Antibody Fv against a molybdopterin synthase sulfur carrier subunit: how each mutation changes the modelled interface

The target is the molybdopterin synthase sulfur carrier subunit from a member of the Ktedonobacterales; the sequence here may be one domain of it. Proteins of this family are small and carry the sulfur used to build molybdopterin. The binder is an antibody Fv, with its heavy variable domain called HC and its light variable domain called LC. Numbering is sequential along each chain, not an antibody scheme.

Target sequence: MSDPVKVTATLRLPSTLSAYSGGKSQITVEAATVEQLLDALHKEHPLVWERLCTEQGAIREHVRIFVNNQLISGDEGLKTVLQPGQEVIVLPTTFNV

Starting Fv sequence: VH: QVQLQESGPGLVKPSETLSLTCAVSGHSISNNYVWGWIRQPPGRGLEWIGSISGSGRTFTNPSLKSRATISVDTSKNQFSLKLNSVTAADTAVYYCARIMLPGGAIDYWGQGTLVTVSS VL: DIQLTQSPSFLSASVGDRVTIICRASQGIIDSLAWYQQKPGKAPKLLIYAADILQSGVPSRFSGSGSGTEFTLTISSLQPEDFATYYCQQALNSLLTFGQGTKVEIK

Backbone model:
């Protein structure tokens, strides 16, 4: 399998995080996977990253990250390959399913 | 392309059971989304009746919980509503809906079907 | 049970006007608020979800803002096709509720 190619991905943020993004509701980064997106976020928007991730790089317990309506969890979720123009969405708690 | 289509009788007698089915095409109703029923009496606002996940977990408006049953049939890619003991107050357009997990918003609605409760 | 109250319930406006509709929740719902447009005889159409995220295919003149208990839908320059009824909706704790609606009519 070929290594995934970096794409322009959009991270959409809830209004509760706008103080950490300079008022932006979305941030664009170049990444191939969710893990690479979070790495790029750490470099380019460290204040947003600190609200999403622990110092160990794990997603914080109360943070919900979705790709294509799929909740990202665990190491498998971090390997999720991003498609061009795809949005990565941070949202609060939804239905308990 | 995702499409939702309601079906069922348009006329139901008082005290009987209203039964509707939503056929989903272009998407599997299994995981990832929640599937809902919303109604709107003529000239009135929207009221959520209840929802069901692809795994069969249900969520029901407390005001209708004693009368409403929502079910899913994953093999037919359908979900259904039964509302018992109907009265004229249950006359409404009934919509089926796909509910997104992030934020609980409805991104696809059926076209709606009018159900009239009358003698 | 979380109640949503829209203000105003009725609004008369002209093409080109800036229109603002407010939705107030009886308790905090974070950002779990959506806005819908409904035209007579049609199903509602999603405009905004998660308080401020524009649904794909919705014109950029629509925007949402707010968090917690007070949310706003704004139409920056009202168009003829925007005369409709608008609803807010929340889904916190697996229960959906809708606002009572705001009818926007031509002046």

Structures and rankings alike come from computation, and no experiment stands behind any of them.

The site on the target combines strand residues (Arg12, Phe66, Ile89, Leu91, Pro92) with loops (Pro14, Asn68 to Leu71, and the tail from Thr94 to Val97). It is largely greasy, with polar asparagines at one edge. In the starting model, HC Val34, HC Ile99, HC Leu101 and LC Leu96 pack on target Phe95, while HC Leu101 and HC Pro102 cover target Phe66. LC Ile30 sits on target Pro92, and LC Ile53 on target Arg12. This starting design is the first incumbent.

The first candidate carries HC Tyr33 to Leu. Tyr33 is in CDR-H1 and packs on target Asn69. With this mutation, the binder is predicted to bind the target less tightly, so the incumbent stays. The model gives no trustworthy placement for Leu33. A plausible reason is that leucine lacks the aromatic ring and hydroxyl that suit a polar neighbour like asparagine.

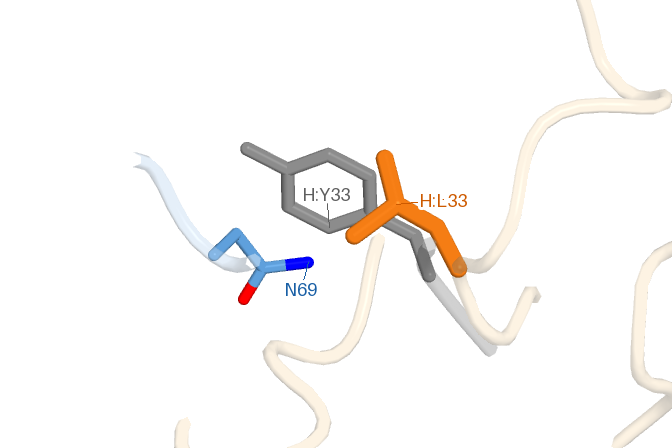
HC Tyr33 to Leu, laid onto the earlier design's pose, with the old side chain in gray, the new one in orange and target Asn69 in blue. The close-ups each come from a single predicted structure, whose polar contacts are dashed; the discussion ignores those that don't recur across predictions.

Next is LC Ser32 to Arg, in CDR-L1. Ser32 makes only glancing contact with target Thr93. The Ser32 to Arg variant's predicted grip on the target is looser than before, and the incumbent is kept. The arginine has no reliable modelled position. It is much larger than serine and charged, and probably hard to fit here.

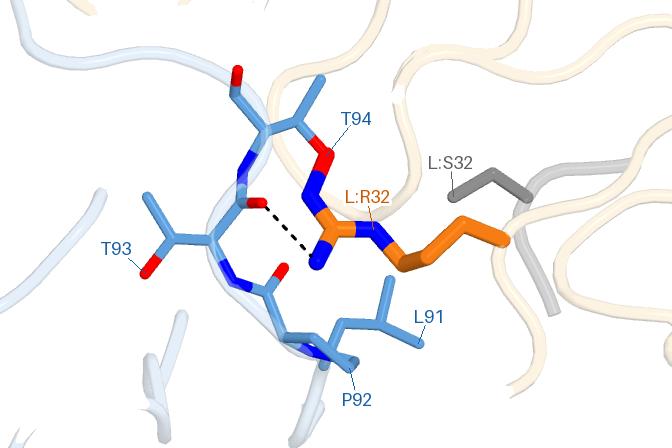
LC Ser32 to Arg, with target Leu91, Pro92, Thr93 and Thr94 drawn.

HC Gly103 to Lys follows, in CDR-H3. Gly103 lies lightly against target Leu91 and Thr94. The mutation appears to impair predicted binding to the target, so it is not carried forward. Lys103 isn't placed with any confidence either. Going from no side chain to a long charged one likely crowds a close contact.

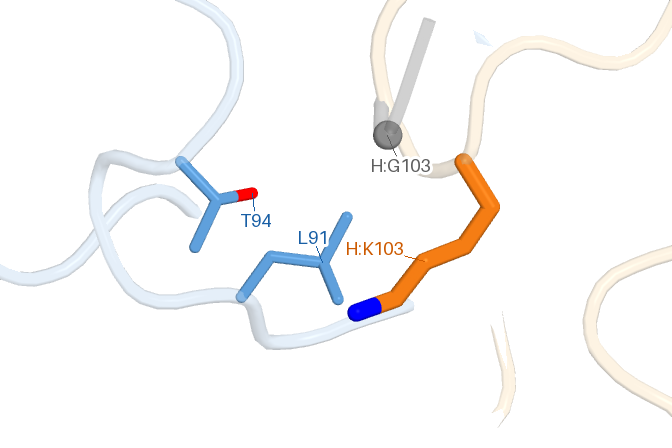
HC Gly103 to Lys, with target Leu91 and Thr94 drawn.

The next candidate pairs HC Ser53 to Asp, in CDR-H2, with LC Ile53 to Val, in CDR-L2. HC Ser53 packs on target Val97, and LC Ile53 packs on target Arg12. Grafting the pair onto the incumbent is predicted to loosen its grip on the target, and the incumbent remains. Neither new residue has a dependable pose. A charge facing a valine and a smaller side chain over the arginine could each cost something, but the pair can't be separated.

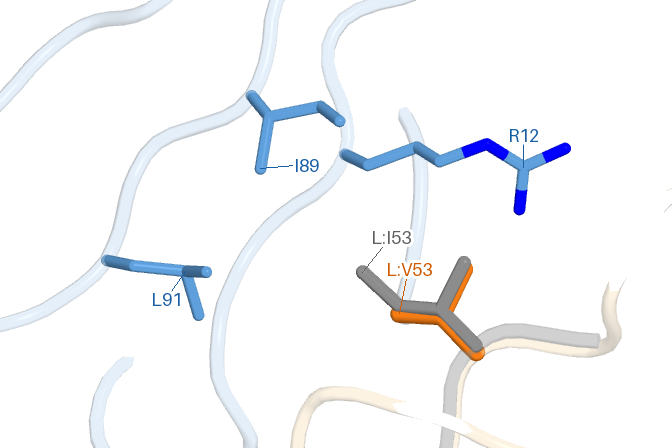
LC Ile53 to Val, with target Arg12, Ile89 and Leu91 drawn.

HC Leu101 to Met comes next, in CDR-H3. Leu101 packs on target Phe66, and its backbone hydrogen-bonds to target Asn69 and Thr94. In silico, this variant's affinity is on par with the incumbent, which stays in place. Met101 packs on target Phe66, Asn69, Phe95 and Val97 and keeps the backbone bond to Asn69. Elsewhere, HC Arg57 loses its bond to the backbone of target Asn96, and LC Leu96 loses Phe95. Methionine is about as greasy as leucine, and the gains and losses may roughly cancel.

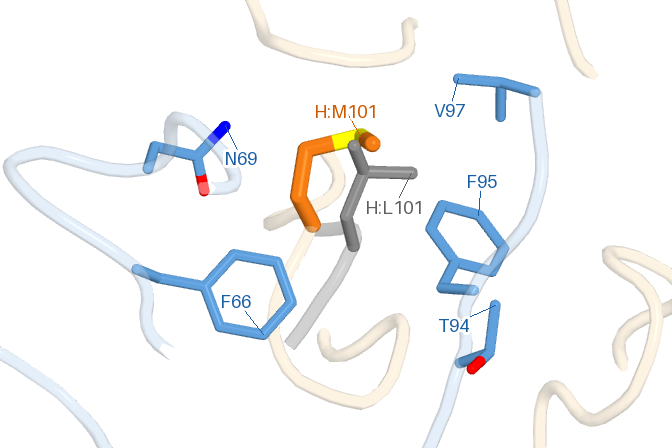
HC Leu101 to Met, with target Phe66, Asn69, Thr94, Phe95 and Val97 drawn.

Another double combines HC Val34 to Ala, in CDR-H1, with LC Tyr49 to Gly, in the framework. Val34 packs on target Phe95; Tyr49 only brushes target Glu87 and Ile89. The predicted grip of this variant on the target loosens, and both mutations are dropped. Neither new residue is confidently placed. Both changes remove bulk, which would plausibly thin the packing, though which one matters more is unknown.

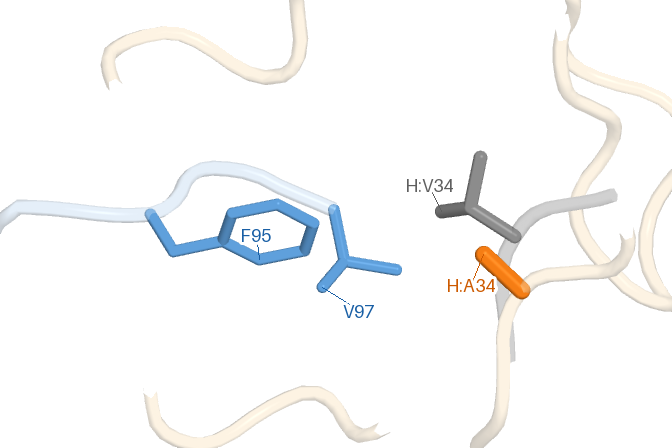
HC Val34 to Ala, with target Phe95 and Val97 drawn.

The following candidate has HC Met100 to Asn, in CDR-H3, and LC Asp31 to Tyr, in CDR-L1. Met100 grazes target Asn69, whereas Asp31 packs on target Pro14 and hydrogen-bonds to target Ser15. With these mutations, the binder is predicted to bind the target less tightly, leaving the incumbent unchanged. No firm pose emerges for either residue. Tyrosine lacks the acid that bonded to the serine, which may be part of the loss.

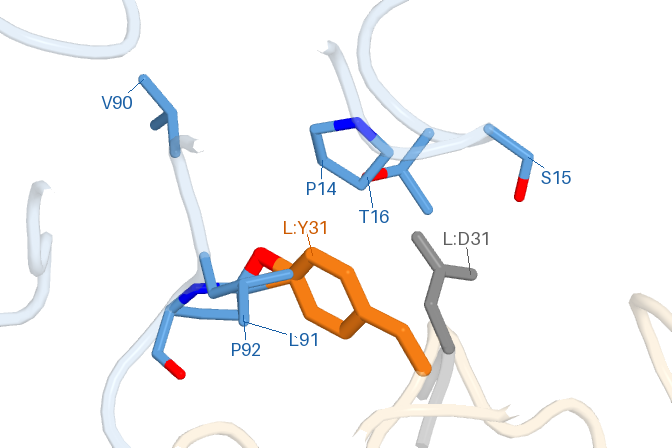
LC Asp31 to Tyr, with target Pro14, Ser15, Thr16, Val90, Leu91 and Pro92 drawn.

Now HC Pro102 to Asp, in CDR-H3, together with LC Ala91 to Gly, in CDR-L3. Pro102 packs on target Phe66, and Ala91 just reaches target Phe95. The double variant's predicted grip on the target is looser than before, so neither change is kept. The model is unsure of both new residues. A short acid is a poor match for a phenylalanine ring, though glycine's missing methyl may contribute too.

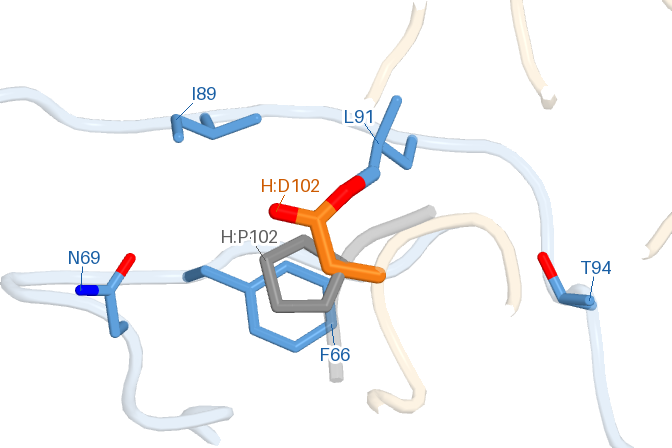
HC Pro102 to Asp, with target Phe66, Asn69, Ile89, Leu91 and Thr94 drawn.

The same HC position is changed again, this time Pro102 to Lys alone. The starting contact is again proline on target Phe66. The mutation appears to improve predicted binding to the target, and Lys102 joins the incumbent. Its side chain packs on target Phe66 and Asn68 and hydrogen-bonds to the backbone of Asn68. Lysine probably suits this edge because it has a long greasy stem for the ring and a polar end for the asparagine loop.

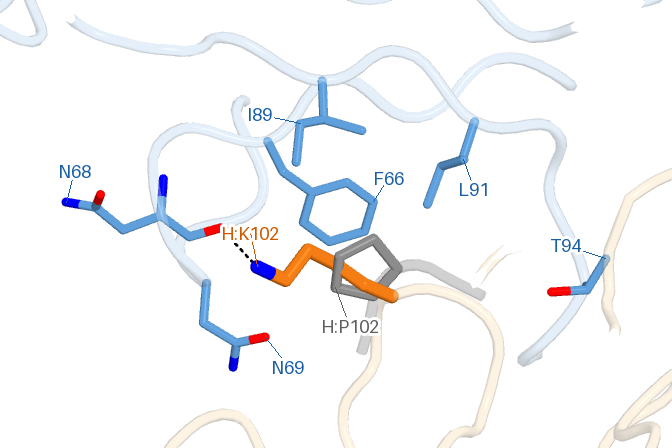
HC Pro102 to Lys, with target Phe66, Asn68, Asn69, Ile89, Leu91 and Thr94 drawn.

On that background comes LC Ile30 to Leu, in CDR-L1. Ile30 packs on target Pro92. Grafting the mutation onto the incumbent is predicted to improve its grip on the target, so Leu30 is carried forward. Leu30 packs on target Pro92 and also on Thr94, while HC Tyr33 and HC Lys102 both gain hydrogen bonds to target Asn69. Leucine and isoleucine are equally greasy, so the difference is presumably one of shape.

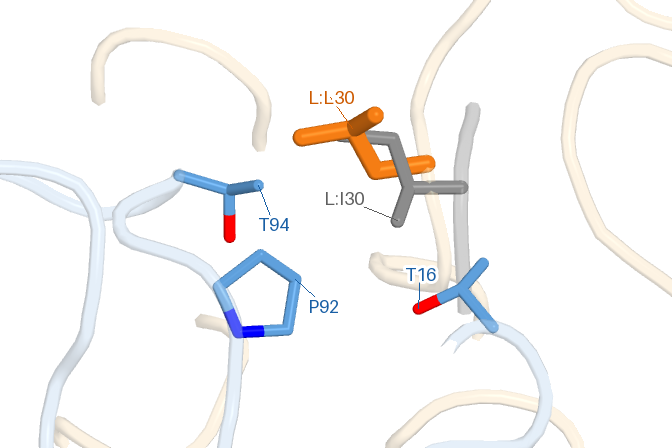
LC Ile30 to Leu, with target Thr16, Pro92 and Thr94 drawn.

HC Asn31 to Pro, in CDR-H1, changes a residue with no steady contact to the target. In silico, the variant's affinity is on par with the incumbent, which is retained. Pro31 doesn't touch the target steadily either, which fits the flat result.

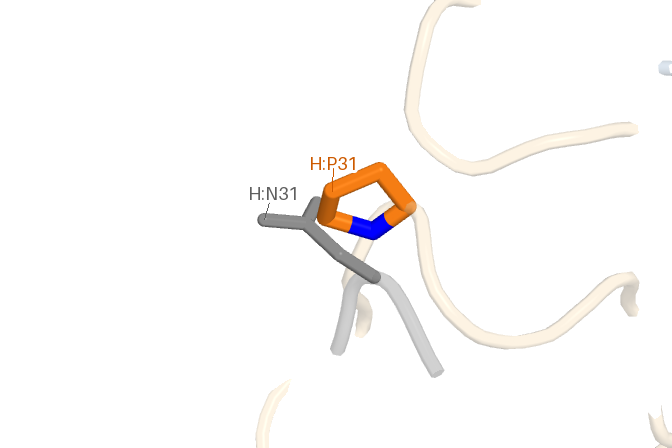
HC Asn31 to Pro, where no target residue is close enough to be drawn.

The next candidate joins HC Lys102 to Met with HC Gly103 to Val. In the incumbent, Lys102 packs on target Phe66 and Leu91 and hydrogen-bonds to target Asn69; Gly103 has only light contacts. The predicted grip of this variant on the target loosens by a wide margin, and the incumbent stands. Neither residue gets a credible pose. Methionine can't replace lysine's charged, hydrogen-bonding end, and valine adds bulk at the glycine, but their shares can't be divided.

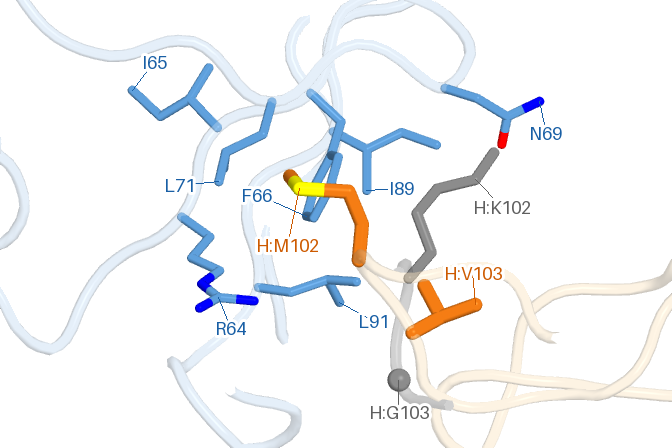
HC Lys102 to Met and HC Gly103 to Val, laid onto the earlier design's pose, with target Arg64, Ile65, Phe66, Asn69, Leu71, Ile89 and Leu91 drawn.

HC Ile99 to Ser, in CDR-H3, alters a residue that packs on target Phe95. With this mutation, the binder is predicted to bind the target far less tightly, and Ile99 is kept. Ser99 hardly meets Phe95, and HC Tyr33 and HC Lys102 lose their hydrogen bonds to target Asn69. New backbone bonds to Asn69 from HC Asn32 and HC Leu101 don't rescue the ranking. Serine is likely too small and polar to cover the phenylalanine.

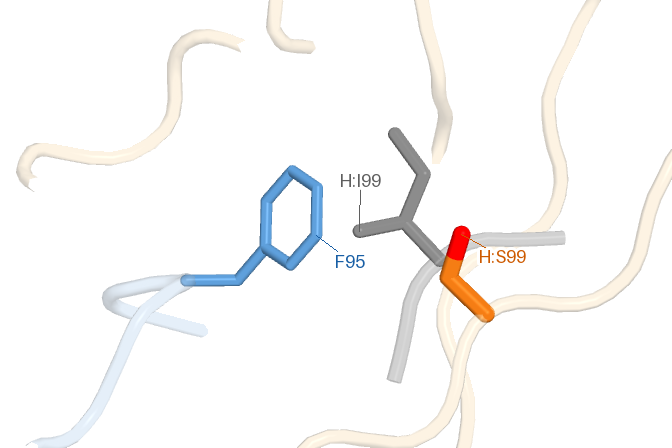
HC Ile99 to Ser, with target Phe95 drawn.

HC Tyr33 is tested again, now to Val. In the incumbent it both packs on and hydrogen-bonds to target Asn69. The Tyr33 to Val variant's predicted grip on the target is looser than before, so the tyrosine stays. Val33 makes no steady contact with the target. As with leucine, the ring and hydroxyl are gone, and that is the likely cost.

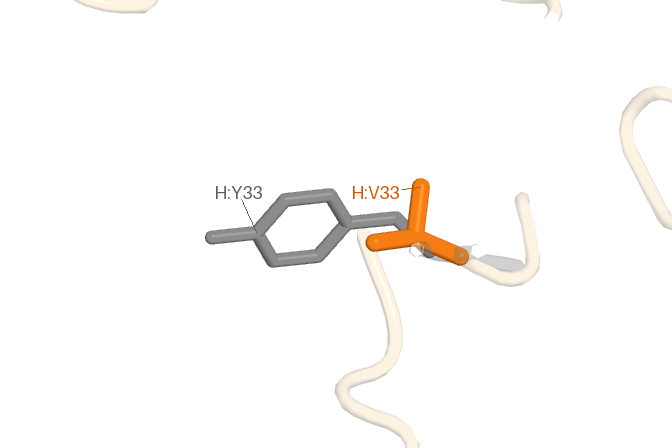
HC Tyr33 to Val, with the old binder laid onto the new pose and no target residue close enough to be drawn.

HC Leu101 also returns, to Val. Here Leu101 packs on target Phe66 and Phe95. The mutation appears to impair predicted binding to the target, and the incumbent holds. Val101 gains backbone hydrogen bonds to target Asn69 and Phe95 and packs on Asn69, but no longer packs on either phenylalanine. Valine's shorter side chain probably can't reach what leucine covers.

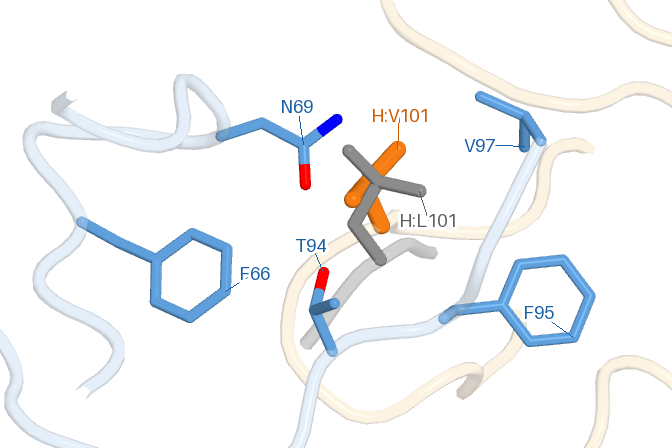
HC Leu101 to Val, with target Phe66, Asn69, Thr94, Phe95 and Val97 drawn.

The next candidate makes two light-chain changes: Asp31 to Glu, in CDR-L1, and Leu92 to Tyr, in CDR-L3. Asp31 now only skims target Pro14, Ser15 and Pro92, while Leu92 packs on target Thr94. Grafting the pair onto the incumbent is predicted to improve its grip on the target, and both are carried forward. Glu31 packs on Pro14, and Tyr92 packs on Thr94, although LC Ser94 gives up its packing on Phe95. Longer reach at 31 and a larger surface at 92 may both help, but this pair doesn't say which does the work.

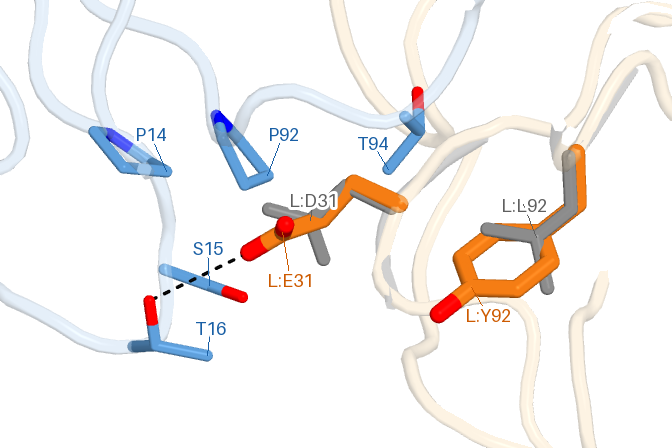
LC Asp31 to Glu and LC Leu92 to Tyr, with target Pro14, Ser15, Thr16, Pro92 and Thr94 drawn.

LC Tyr92 to Thr then changes one of those positions alone. Tyr92 packs on target Thr94. In silico, the variant's affinity declines relative to the incumbent, so Tyr92 remains. Thr92 scarcely reaches Thr94, and LC Ser32 loses its packing there too, despite new contacts from LC Glu31 to Ser15 and LC Ser94 to Phe95. The small threonine likely leaves too little surface against the target.

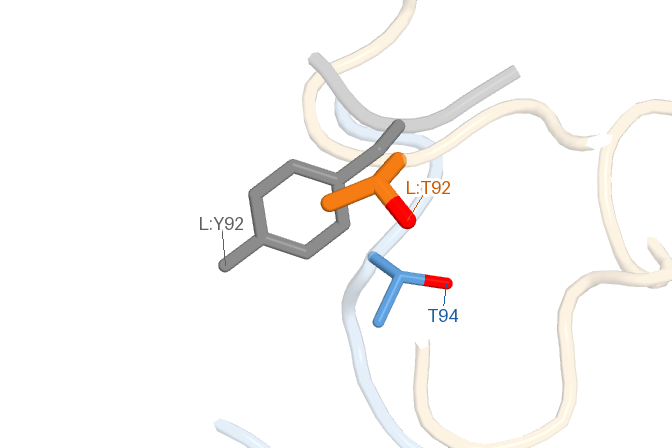
LC Tyr92 to Thr, with target Thr94 drawn.

The overall best design therefore carries HC Pro102 to Lys, LC Ile30 to Leu, LC Asp31 to Glu and LC Leu92 to Tyr. It is predicted to bind far better than the start, with moderate confidence in the modelled interface.

Best design sequence: VH: QVQLQESGPGLVKPSETLSLTCAVSGHSISNNYVWGWIRQPPGRGLEWIGSISGSGRTFTNPSLKSRATISVDTSKNQFSLKLNSVTAADTAVYYCARIMLKGGAIDYWGQGTLVTVSS VL: DIQLTQSPSFLSASVGDRVTIICRASQGILESLAWYQQKPGKAPKLLIYAADILQSGVPSRFSGSGSGTEFTLTISSLQPEDFATYYCQQAYNSLLTFGQGTKVEIK

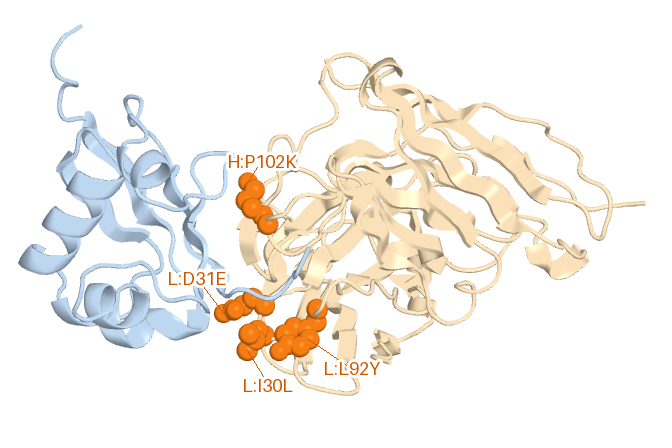
The whole final complex, with the target in pale blue, the binder in pale orange and the side chains that differ from the start shown as orange spheres.

What does this target want from a binder? The predictions favor greasy cover over target Phe95 and Phe66. HC Ile99 should stay hydrophobic, since serine there is costly. HC 101 accepts leucine or methionine, but not the shorter valine. HC 33 favors tyrosine beside target Asn69; leucine and valine both lose out.

At HC 102, a long side chain with a greasy stem and a polar end looks best, and lysine beats proline. Aspartate and methionine also rank poorly there, though each was tested alongside another change. HC Gly103 is best left alone: lysine hurts by itself, and valine appears only in a losing pair.

On the light chain, leucine is favored over isoleucine at 30, against target Pro92 and Thr94. Tyrosine at 92 beats threonine, but its edge over leucine is tied up with the Asp31 to Glu change, so neither has been shown to help alone. A large, charged arginine at LC 32 is best avoided. HC Val34 and LC Ile53 look worth keeping, but they were reduced only in pairs, so that advice is tentative.